Minibinder design against a Bacillus HK97-gp10 family protein

The target is an HK97-gp10 family putative phage morphogenesis protein from Bacillus.

Target sequence: MGAFLRIEGDMDIEKKIKEIGDRYDSVEENVLLAGGNVAKKSMKNEVPVSDIDHKHIRDDIEVFDVEVIGGKRQVAIAPGKETNWRAKFIERGTSKQPPNPFMTRAMEKAKGDIREAMRQELLKGLGL

Starting binder sequence: NPFPFFIIPANPDKILFGDDPNDPDYVEIDDDEEITAEEALEALAIILKLLKSGKKKHLKQLRKQLKKLLKYLKQKRKQKNQ

Folding the sequences together gives this model.
């Protein structure tokens, strides 16, 4: 063992790596949820809210459960089943109304904030 | 499966470092080499030292060591699943 690793006030690096490794799956999940929550907030800020008495898209936007697809963890953010069809028509437009791509706009606006929230959560989970 | 939707994949090196090769602090690491436990220990030690020392002037080195550490953790996860 080298003297460099036993310098005064040193941390047990081997123990730190083991702790990170044991919890790494949870760290990835928390990182994805942090990014998803920022994305959800941005979508809620951009979606139009009508005066019609129905379930509003703003109130139905969800961060879905973290899933493993193709061996990689990921999270989806979207309006739920009750409103997703209306969100599609707003985003793309119809013959009677122009497109209002609020989801695209929300993600463009929040891209930096999403990344920063995910970065902070990753550094926290790694103990850095 | 709702439409439309937005997907955020887990990609720790892109989260930490971005995907812009024009960034002067951008670092590529050779994906062909396995990282040993000793290399991972050294990488973490350097990371911790750089974070204590006021970090902004050492960003390229920090990115390099973090990529090594994260690669090692991915290797250990694969071994654990076998």
């Amino acid at each position: 063992m080298g003297a460099f690793l036993r310098i005064e006030g040193d941390m047990d690096i081997e123990k730190k790596i083991k702790e990170i490794g044991d919890r790494y799956d949870s760290v990835e999940e928390n990182v994805l949820l942090a990014g998803g929550n920022v994305a959800k907030k941005s979508m809620k800020n951009e979606v139009p809210v009508s005066d019609i008495d129905h379930k509003h898209i703003r109130d139905d936007i969800e961060v879905f459960d973290v899933e493993v697809i193709g061996g990689k963890r990921q999270v989806a953010i979207a309006p739920g089943k009750e409103t997703n069809w209306r969100a599609k028509f707003i985003e793309r437009g119809t013959s009677k109304q122009p497109p209002n791509p609020f989801m695209t706009r929300a993600m463009e606006k929040a891209k930096g904030d999403i990344r920063e929230a995910m970065r902070q959560e990753l550094l926290k989970g790694l103990g850095l | 499966n709702p439409f439309p939707f937005f997907i955020i994949p887990a990609n720790p090196d892109k989260i930490l470092f971005g995907d812009d090769p024009n960034d002067p602090d951008y670092v590529e690491i050779d994906d062909d080499e396995e990282i040993t436990a000793e290399e991972a220990l050294e990488a973490l030690a350097i990371i911790l030292k750089l974070l204590k020392s006021g970090k902004k002037k050492h960003l390229k080195q920090l990115r390099k060591q973090l990529k090594k550490l994260l690669k090692y953790l991915k290797q250990k996860r694969k071994q654990k699943n076998q």

All structures and changes in binding described here are computed predictions, not measurements.

How would you characterise the impact of I7A on the bound state? It is predicted to be stabilised. In the binder's first strand, Ile7 rests against the target's Gln74 and Ala76, whereas alanine only skims that stretch. Binder Ile8 loses target Leu32, but binder Phe3 and Leu41 gain packing on target Asn84 and Phe4. A smaller side chain may let the strand settle more comfortably. I7A enters the baseline, the best design so far.

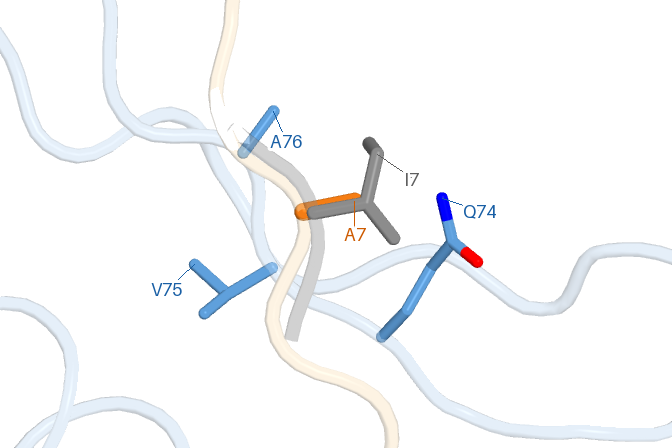
I7A beside target Gln74, Val75 and Ala76, with the old side chain in gray, the new one in orange and target residues in blue. Here and below, any dashes link polar atoms that lie close in one sampled model; the text follows the consensus of the predictions, so the two can differ.

Does the E42M variant weaken or strengthen the association with the target? It does neither in the model. Glu42, in the binder's second helix, only grazes target Phe4, and methionine finds no lasting partner. The extra hydrophobicity seems to have nothing to work on, and the baseline stands.

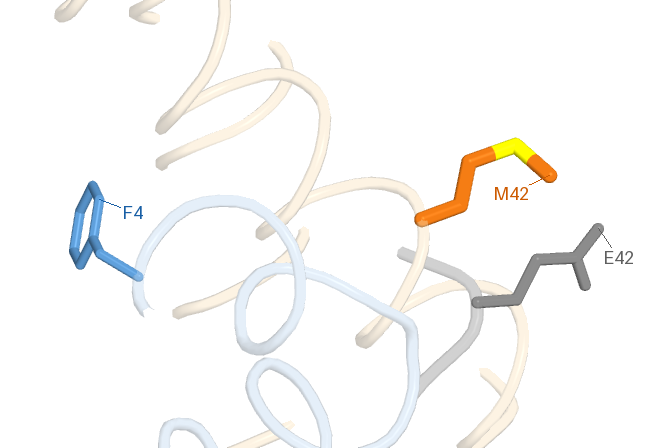
E42M with target Phe4.

What's the effect of P4V, I47M, Y72F and K80L on binding? Negative, by prediction. In the binder's opening loop, Val4 keeps target Lys88, adds Ala87 and forms a backbone hydrogen bond to Asn84. Met47 and Phe72 retain their respective target partners, Leu128 and Ile17, while Leu80 loses a faint touch on Asp22. However, binder Leu41 comes off target Phe4 and Glu14, and Leu44 off Ile17. Looser helix packing may be the cost, though no single change can be blamed. All four are dropped.

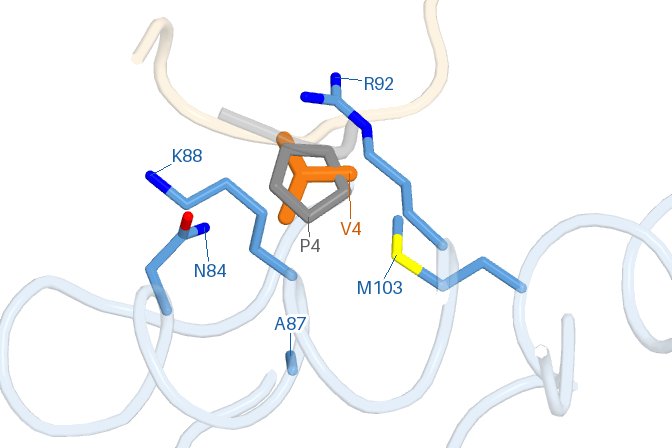
P4V among target Asn84, Ala87, Lys88, Arg92 and Met103.

How do P9G, K14E, I47L and Y72Q affect the binder's affinity? Predicted affinity falls sharply. In the baseline, binder Pro9 lies against target Lys72, Lys14 makes a backbone hydrogen bond to Arg115, and Ile47 and Tyr72 cover Leu128 and Ile17. The variant has no reliable bound arrangement, so its contacts cannot be read. A floppier strand, a reversed charge or a lost aromatic ring could each contribute. The set is discarded.

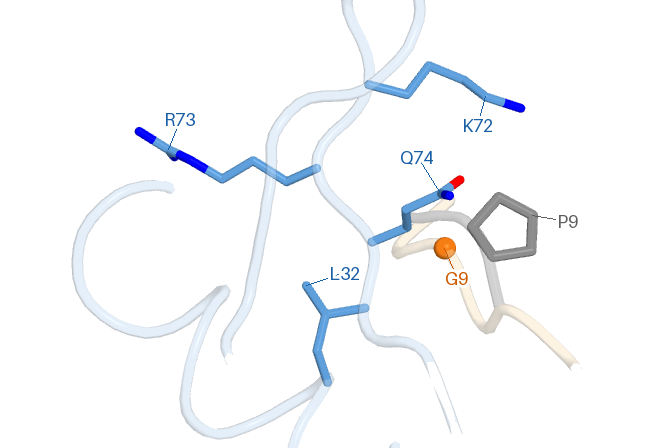
P9G near target Leu32, Lys72, Arg73 and Gln74.

What does P4L do to the bound state? Its modelled stability is essentially unaltered. The binder's loop proline sits against target Asn84 and Lys88. Leucine keeps Lys88, reaches Glu91 and Met103, and hydrogen-bonds to Asn84 through its backbone. These additions bring no net benefit, so Pro4 stays.

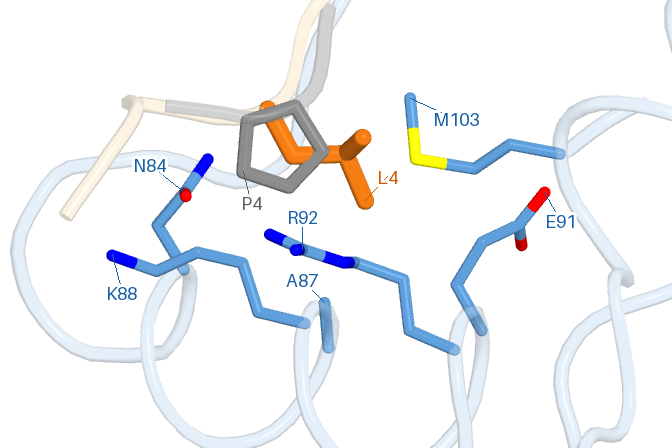
P4L among target Asn84, Ala87, Lys88, Glu91, Arg92 and Met103.

Does P12F weaken or strengthen the association? It is predicted to strengthen it. Pro12, in the binder's first helix, hardly reaches target Tyr24 and Leu122. Phenylalanine nestles against Glu28, Val31, Leu32 and Met118, and binder Lys74 gains contact with target Tyr24. Covering this largely nonpolar patch with a big hydrophobic side chain probably explains the gain. P12F joins I7A in the baseline.

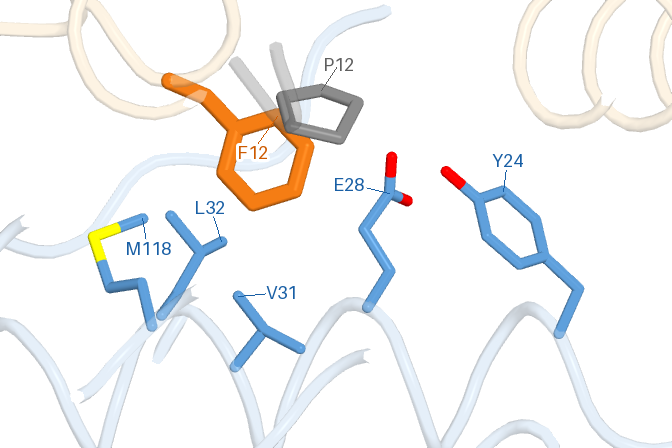
P12F with target Tyr24, Glu28, Val31, Leu32 and Met118, the old binder overlaid on the new pose.

What's the effect of P4T, I8G, Y72M and L73F on binding? Negative, the model suggests. Binder Thr4 meets target Gln74 instead of Asn84, and Gly8 trades faint strand contacts for a faint one with Glu28. In the third helix, Met72 scarcely reaches target Ile17, while Phe73 keeps Ile20 and Tyr24 and adds Gly21. The binder shifts, drawing its Phe12 and Leu16 off target Met118. That shift may be the trouble, but it cannot be traced to one change. None is kept.

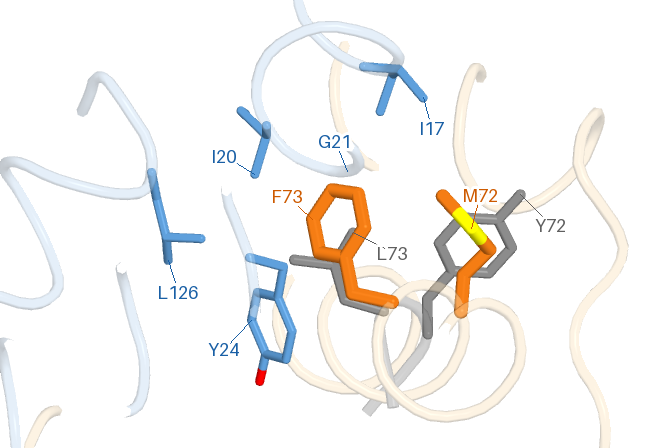
L73F and Y72M with target Ile17, Ile20, Gly21, Tyr24 and Leu126.

How does affinity respond to L41A? There is no discernible predicted effect. Leu41, in the binder's second helix, lies across target Ile13, Glu14 and Ile17, and alanine only brushes the two isoleucines. Binder Leu44 and Leu69 also lose nearby packing. The leucine's bulk appears dispensable, but removing it gains nothing, so the baseline is unchanged.

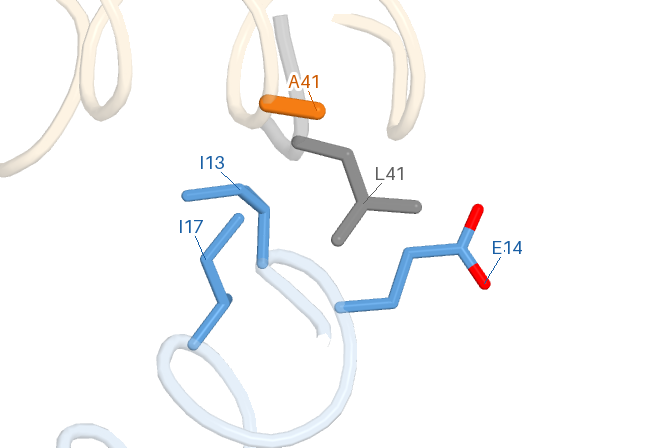
L41A facing target Ile13, Glu14 and Ile17.

How would you characterise the impact of L41F on the bound state? It is destabilised in the prediction. Phenylalanine meets the same target residues as leucine, Ile13, Glu14 and Ile17, while binder Leu44 loses target Ile20. Alanine is tolerated despite that same loss, so the contacts do not explain the difference. The rigid ring may simply fit poorly between the helices. Leu41 stays.

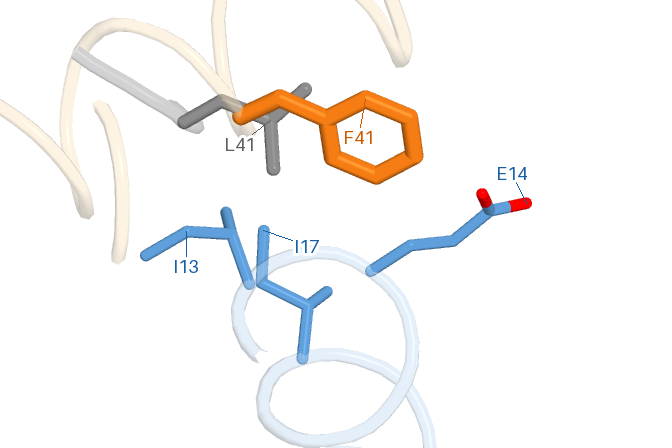
L41F facing target Ile13, Glu14 and Ile17.

Do D19E, D23S, D25S and L51S together weaken or strengthen the association? They are predicted to weaken it greatly. Binder position 19 has no steady target partner either way. In the same loop, however, Asp23 forms a salt bridge with target Arg115, and Asp25 with both Arg115 and Arg119. Neutral serines lose these links, and Ser51 gives up leucine's packing on target Leu128. Lost charge pairing is a plausible cause, though this step cannot separate it from the lost hydrophobic contact. The baseline stands.

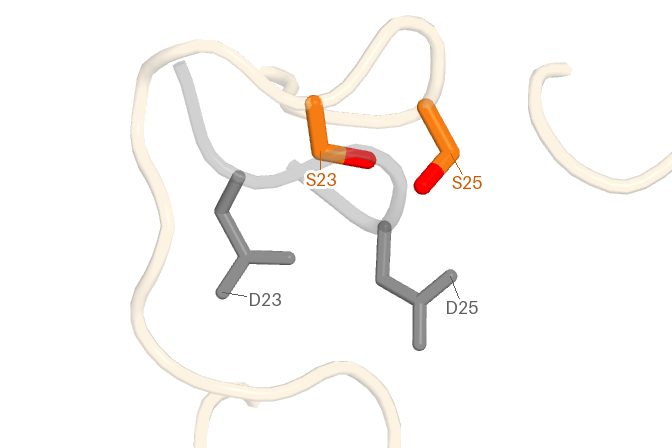
D25S and D23S, with the old binder overlaid on the new pose and no target residue near enough to draw.

What's the effect of A10K on binding? Neutral, as computed. Ala10, in the loop after the binder's first strand, just brushes target Gln74, and lysine does little more at Gln74 and Lys72. The long, charged side chain finds no acidic partner and is not adopted.

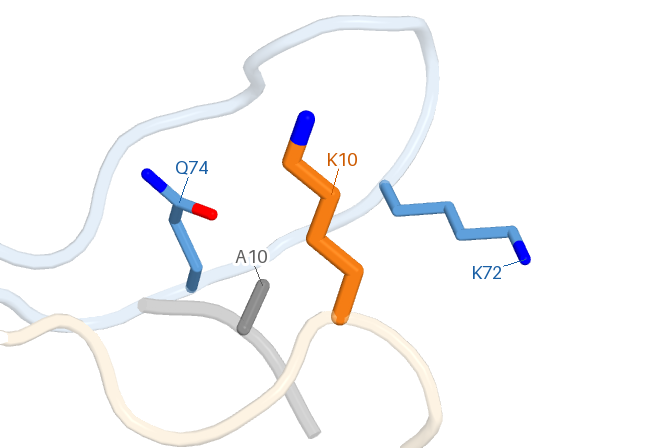
A10K beside target Lys72 and Gln74.

How does I15S affect affinity? Affinity is expected to decrease. Ile15, in the binder's first helix, leans on target Arg115 and Met118 and makes a backbone hydrogen bond to the arginine. Serine loses the bond and hardly reaches either residue. A nonpolar side chain probably both covers the methionine and holds the backbone in place. Ile15 is retained.

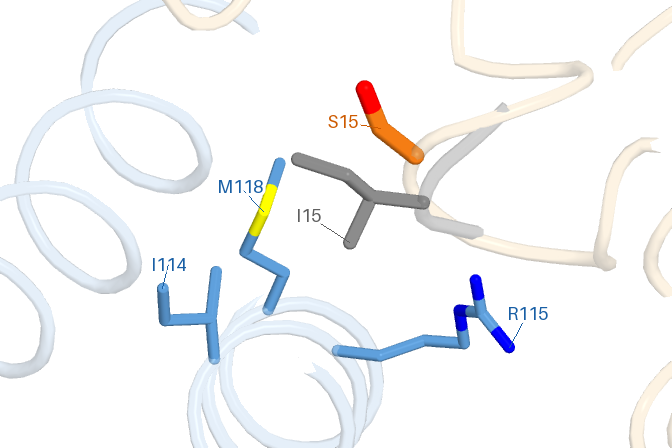
I15S with target Ile114, Arg115 and Met118.

What is the impact of K14F on the bound state? The model finds it destabilised. In the current baseline, Lys14 of the binder's first helix only grazes target Arg115. Phenylalanine packs against that arginine and gains a backbone hydrogen bond to it, but binder Phe12 loses target Leu32 and Met118, and Leu16 also loses Met118. The local gain seems to come at the expense of better hydrophobic packing, and Lys14 stays.

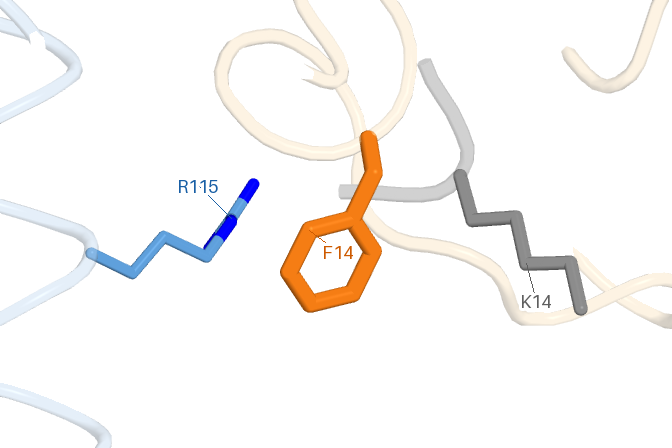
K14F with target Arg115, the old binder overlaid on the new pose.

Does L69M weaken or strengthen the association? It weakens it considerably in the prediction. Leu69, in the binder's third helix, presses on target Ile17, whereas methionine leaves it and only skims Leu128. Binder Leu44 and Lys74 lose target Ile20 and Tyr24, and Leu16 loses a backbone hydrogen bond to Arg119. Leucine's branched shape may matter, but L41A gives up much of the same packing harmlessly, so contacts alone do not explain so large a drop. The change is rejected.

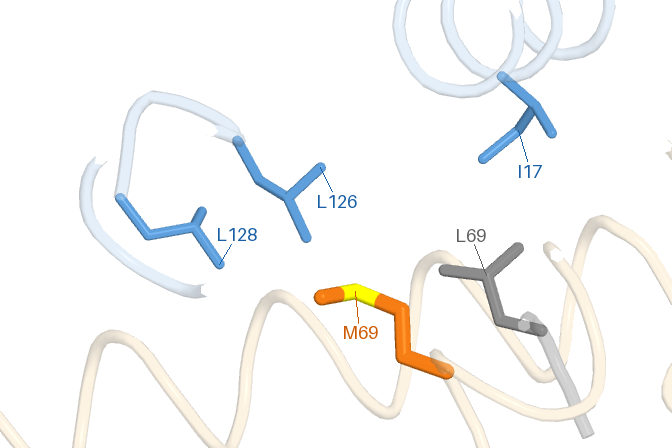
L69M with target Ile17, Leu126 and Leu128.

What does F17E do for binding? The predicted effect is negative. Phe17, in the binder's first helix, has only a glancing contact with target Arg119, and glutamate forms no salt bridge in its place. Binder Ile15 and Leu16 lose their backbone hydrogen bonds to target Arg115 and Arg119, and Leu16 leaves Met118. The ring may help to position this helix, and it stays.

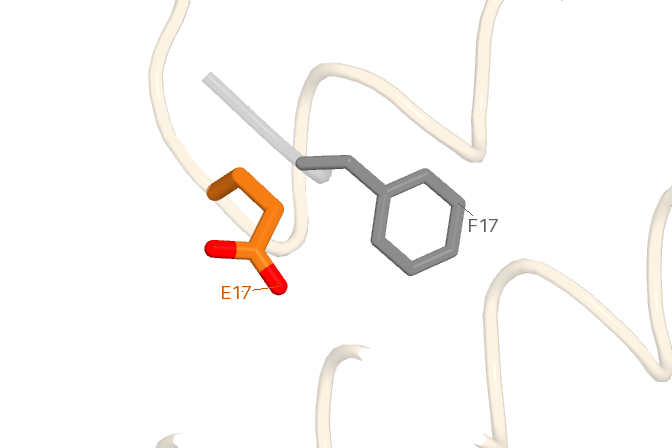
F17E, with the old binder overlaid on the new pose and no target residue near enough to draw.

How do F3M, E38N, L66Y and R77H affect affinity? Predicted affinity decreases. Binder Met3 keeps target Asn84, position 38 remains out of contact, and Tyr66 swaps target Leu123 for Leu126 and Leu128. In the third helix, His77 keeps target Tyr24 and hydrogen-bonds to Asp25, but forfeits arginine's salt bridges to Asp25 and Glu28. Binder Phe12 and Leu16 also slip off target Met118. Either loss could matter, and the set is dropped.

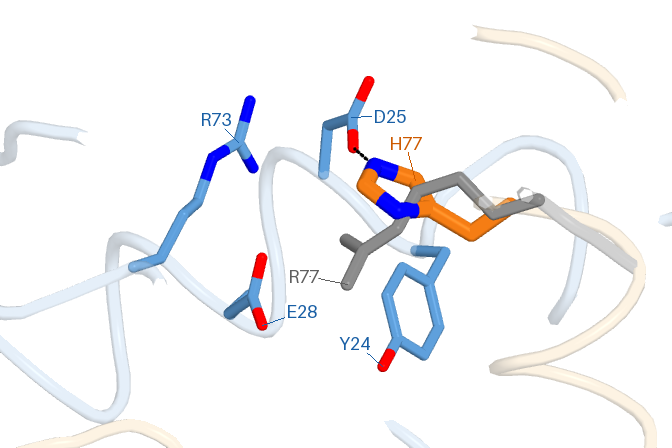
R77H with target Tyr24, Asp25, Glu28 and Arg73.

How would you characterise the impact of F3P, P9L, F12M and I46D on the bound state? It is predicted to be stabilised. Binder Pro3 keeps target Asn84 and adds Phe64, Gly80 and Lys81. Where Pro9 only brushes target Val75, Leu9 pairs backbones with it and nestles among Gly35, Ile77, Met107 and Ile114. Unlike proline, leucine has a backbone NH to donate, which suits strand pairing. Met12 keeps target Glu28, Val31 and Met118 but not Leu32, and position 46 stays clear of the target. Leu9 is an appealing explanation, although no variant isolates it. All four are carried forward.

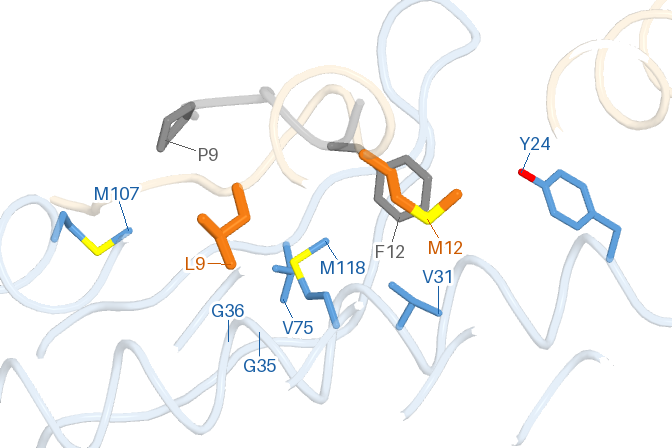
P9L and F12M with target Tyr24, Val31, Gly35, Gly36, Val75, Met107 and Met118, the old binder overlaid on the new pose.

This design is the best overall, carrying F3P, I7A, P9L, P12M and I46D relative to the start. It is predicted to bind far better, with a confidently modelled interface.

Final binder sequence: NPPPFFAILANMDKILFGDDPNDPDYVEIDDDEEITAEEALEALADILKLLKSGKKKHLKQLRKQLKKLLKYLKQKRKQKNQ

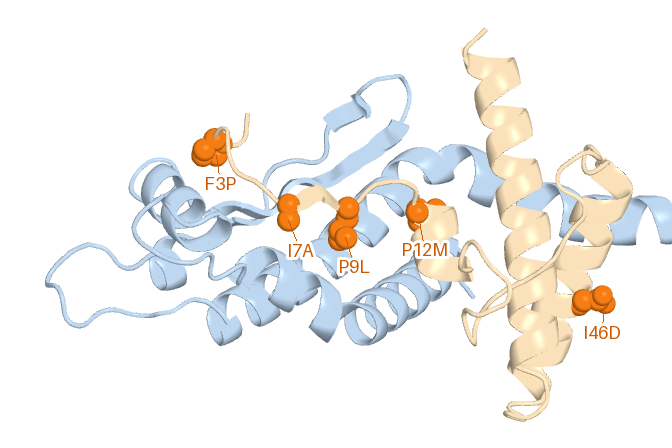
The final complex, with the target in pale blue, the binder in pale orange and side chains that differ from the start as orange spheres.

The predictions favor a binder strand that pairs with target Val75 and Ile77, with a small side chain at binder position 7 and, in the best design, leucine at 9. They favor a sizeable hydrophobic residue at 12, against target Val31 and Met118, backed by nonpolar Ile15 and Leu16. The binder's Leu44, Leu69, Tyr72 and Leu73 cover the target surface around Ile17, Ile20 and Tyr24. Charge pairing also appears worth keeping, though it is tested only in combined changes: binder Asp23 and Asp25 with target Arg115 and Arg119, and binder Arg77 with target Asp25 and Glu28.

The predictions argue against phenylalanine at binder positions 14 or 41, serine at 15, glutamate at 17 and methionine at 69, and show no reward for the longer side chains tried alone at 4 and 10. New contacts seem of little value when they pull the binder's first helix away from target Met118.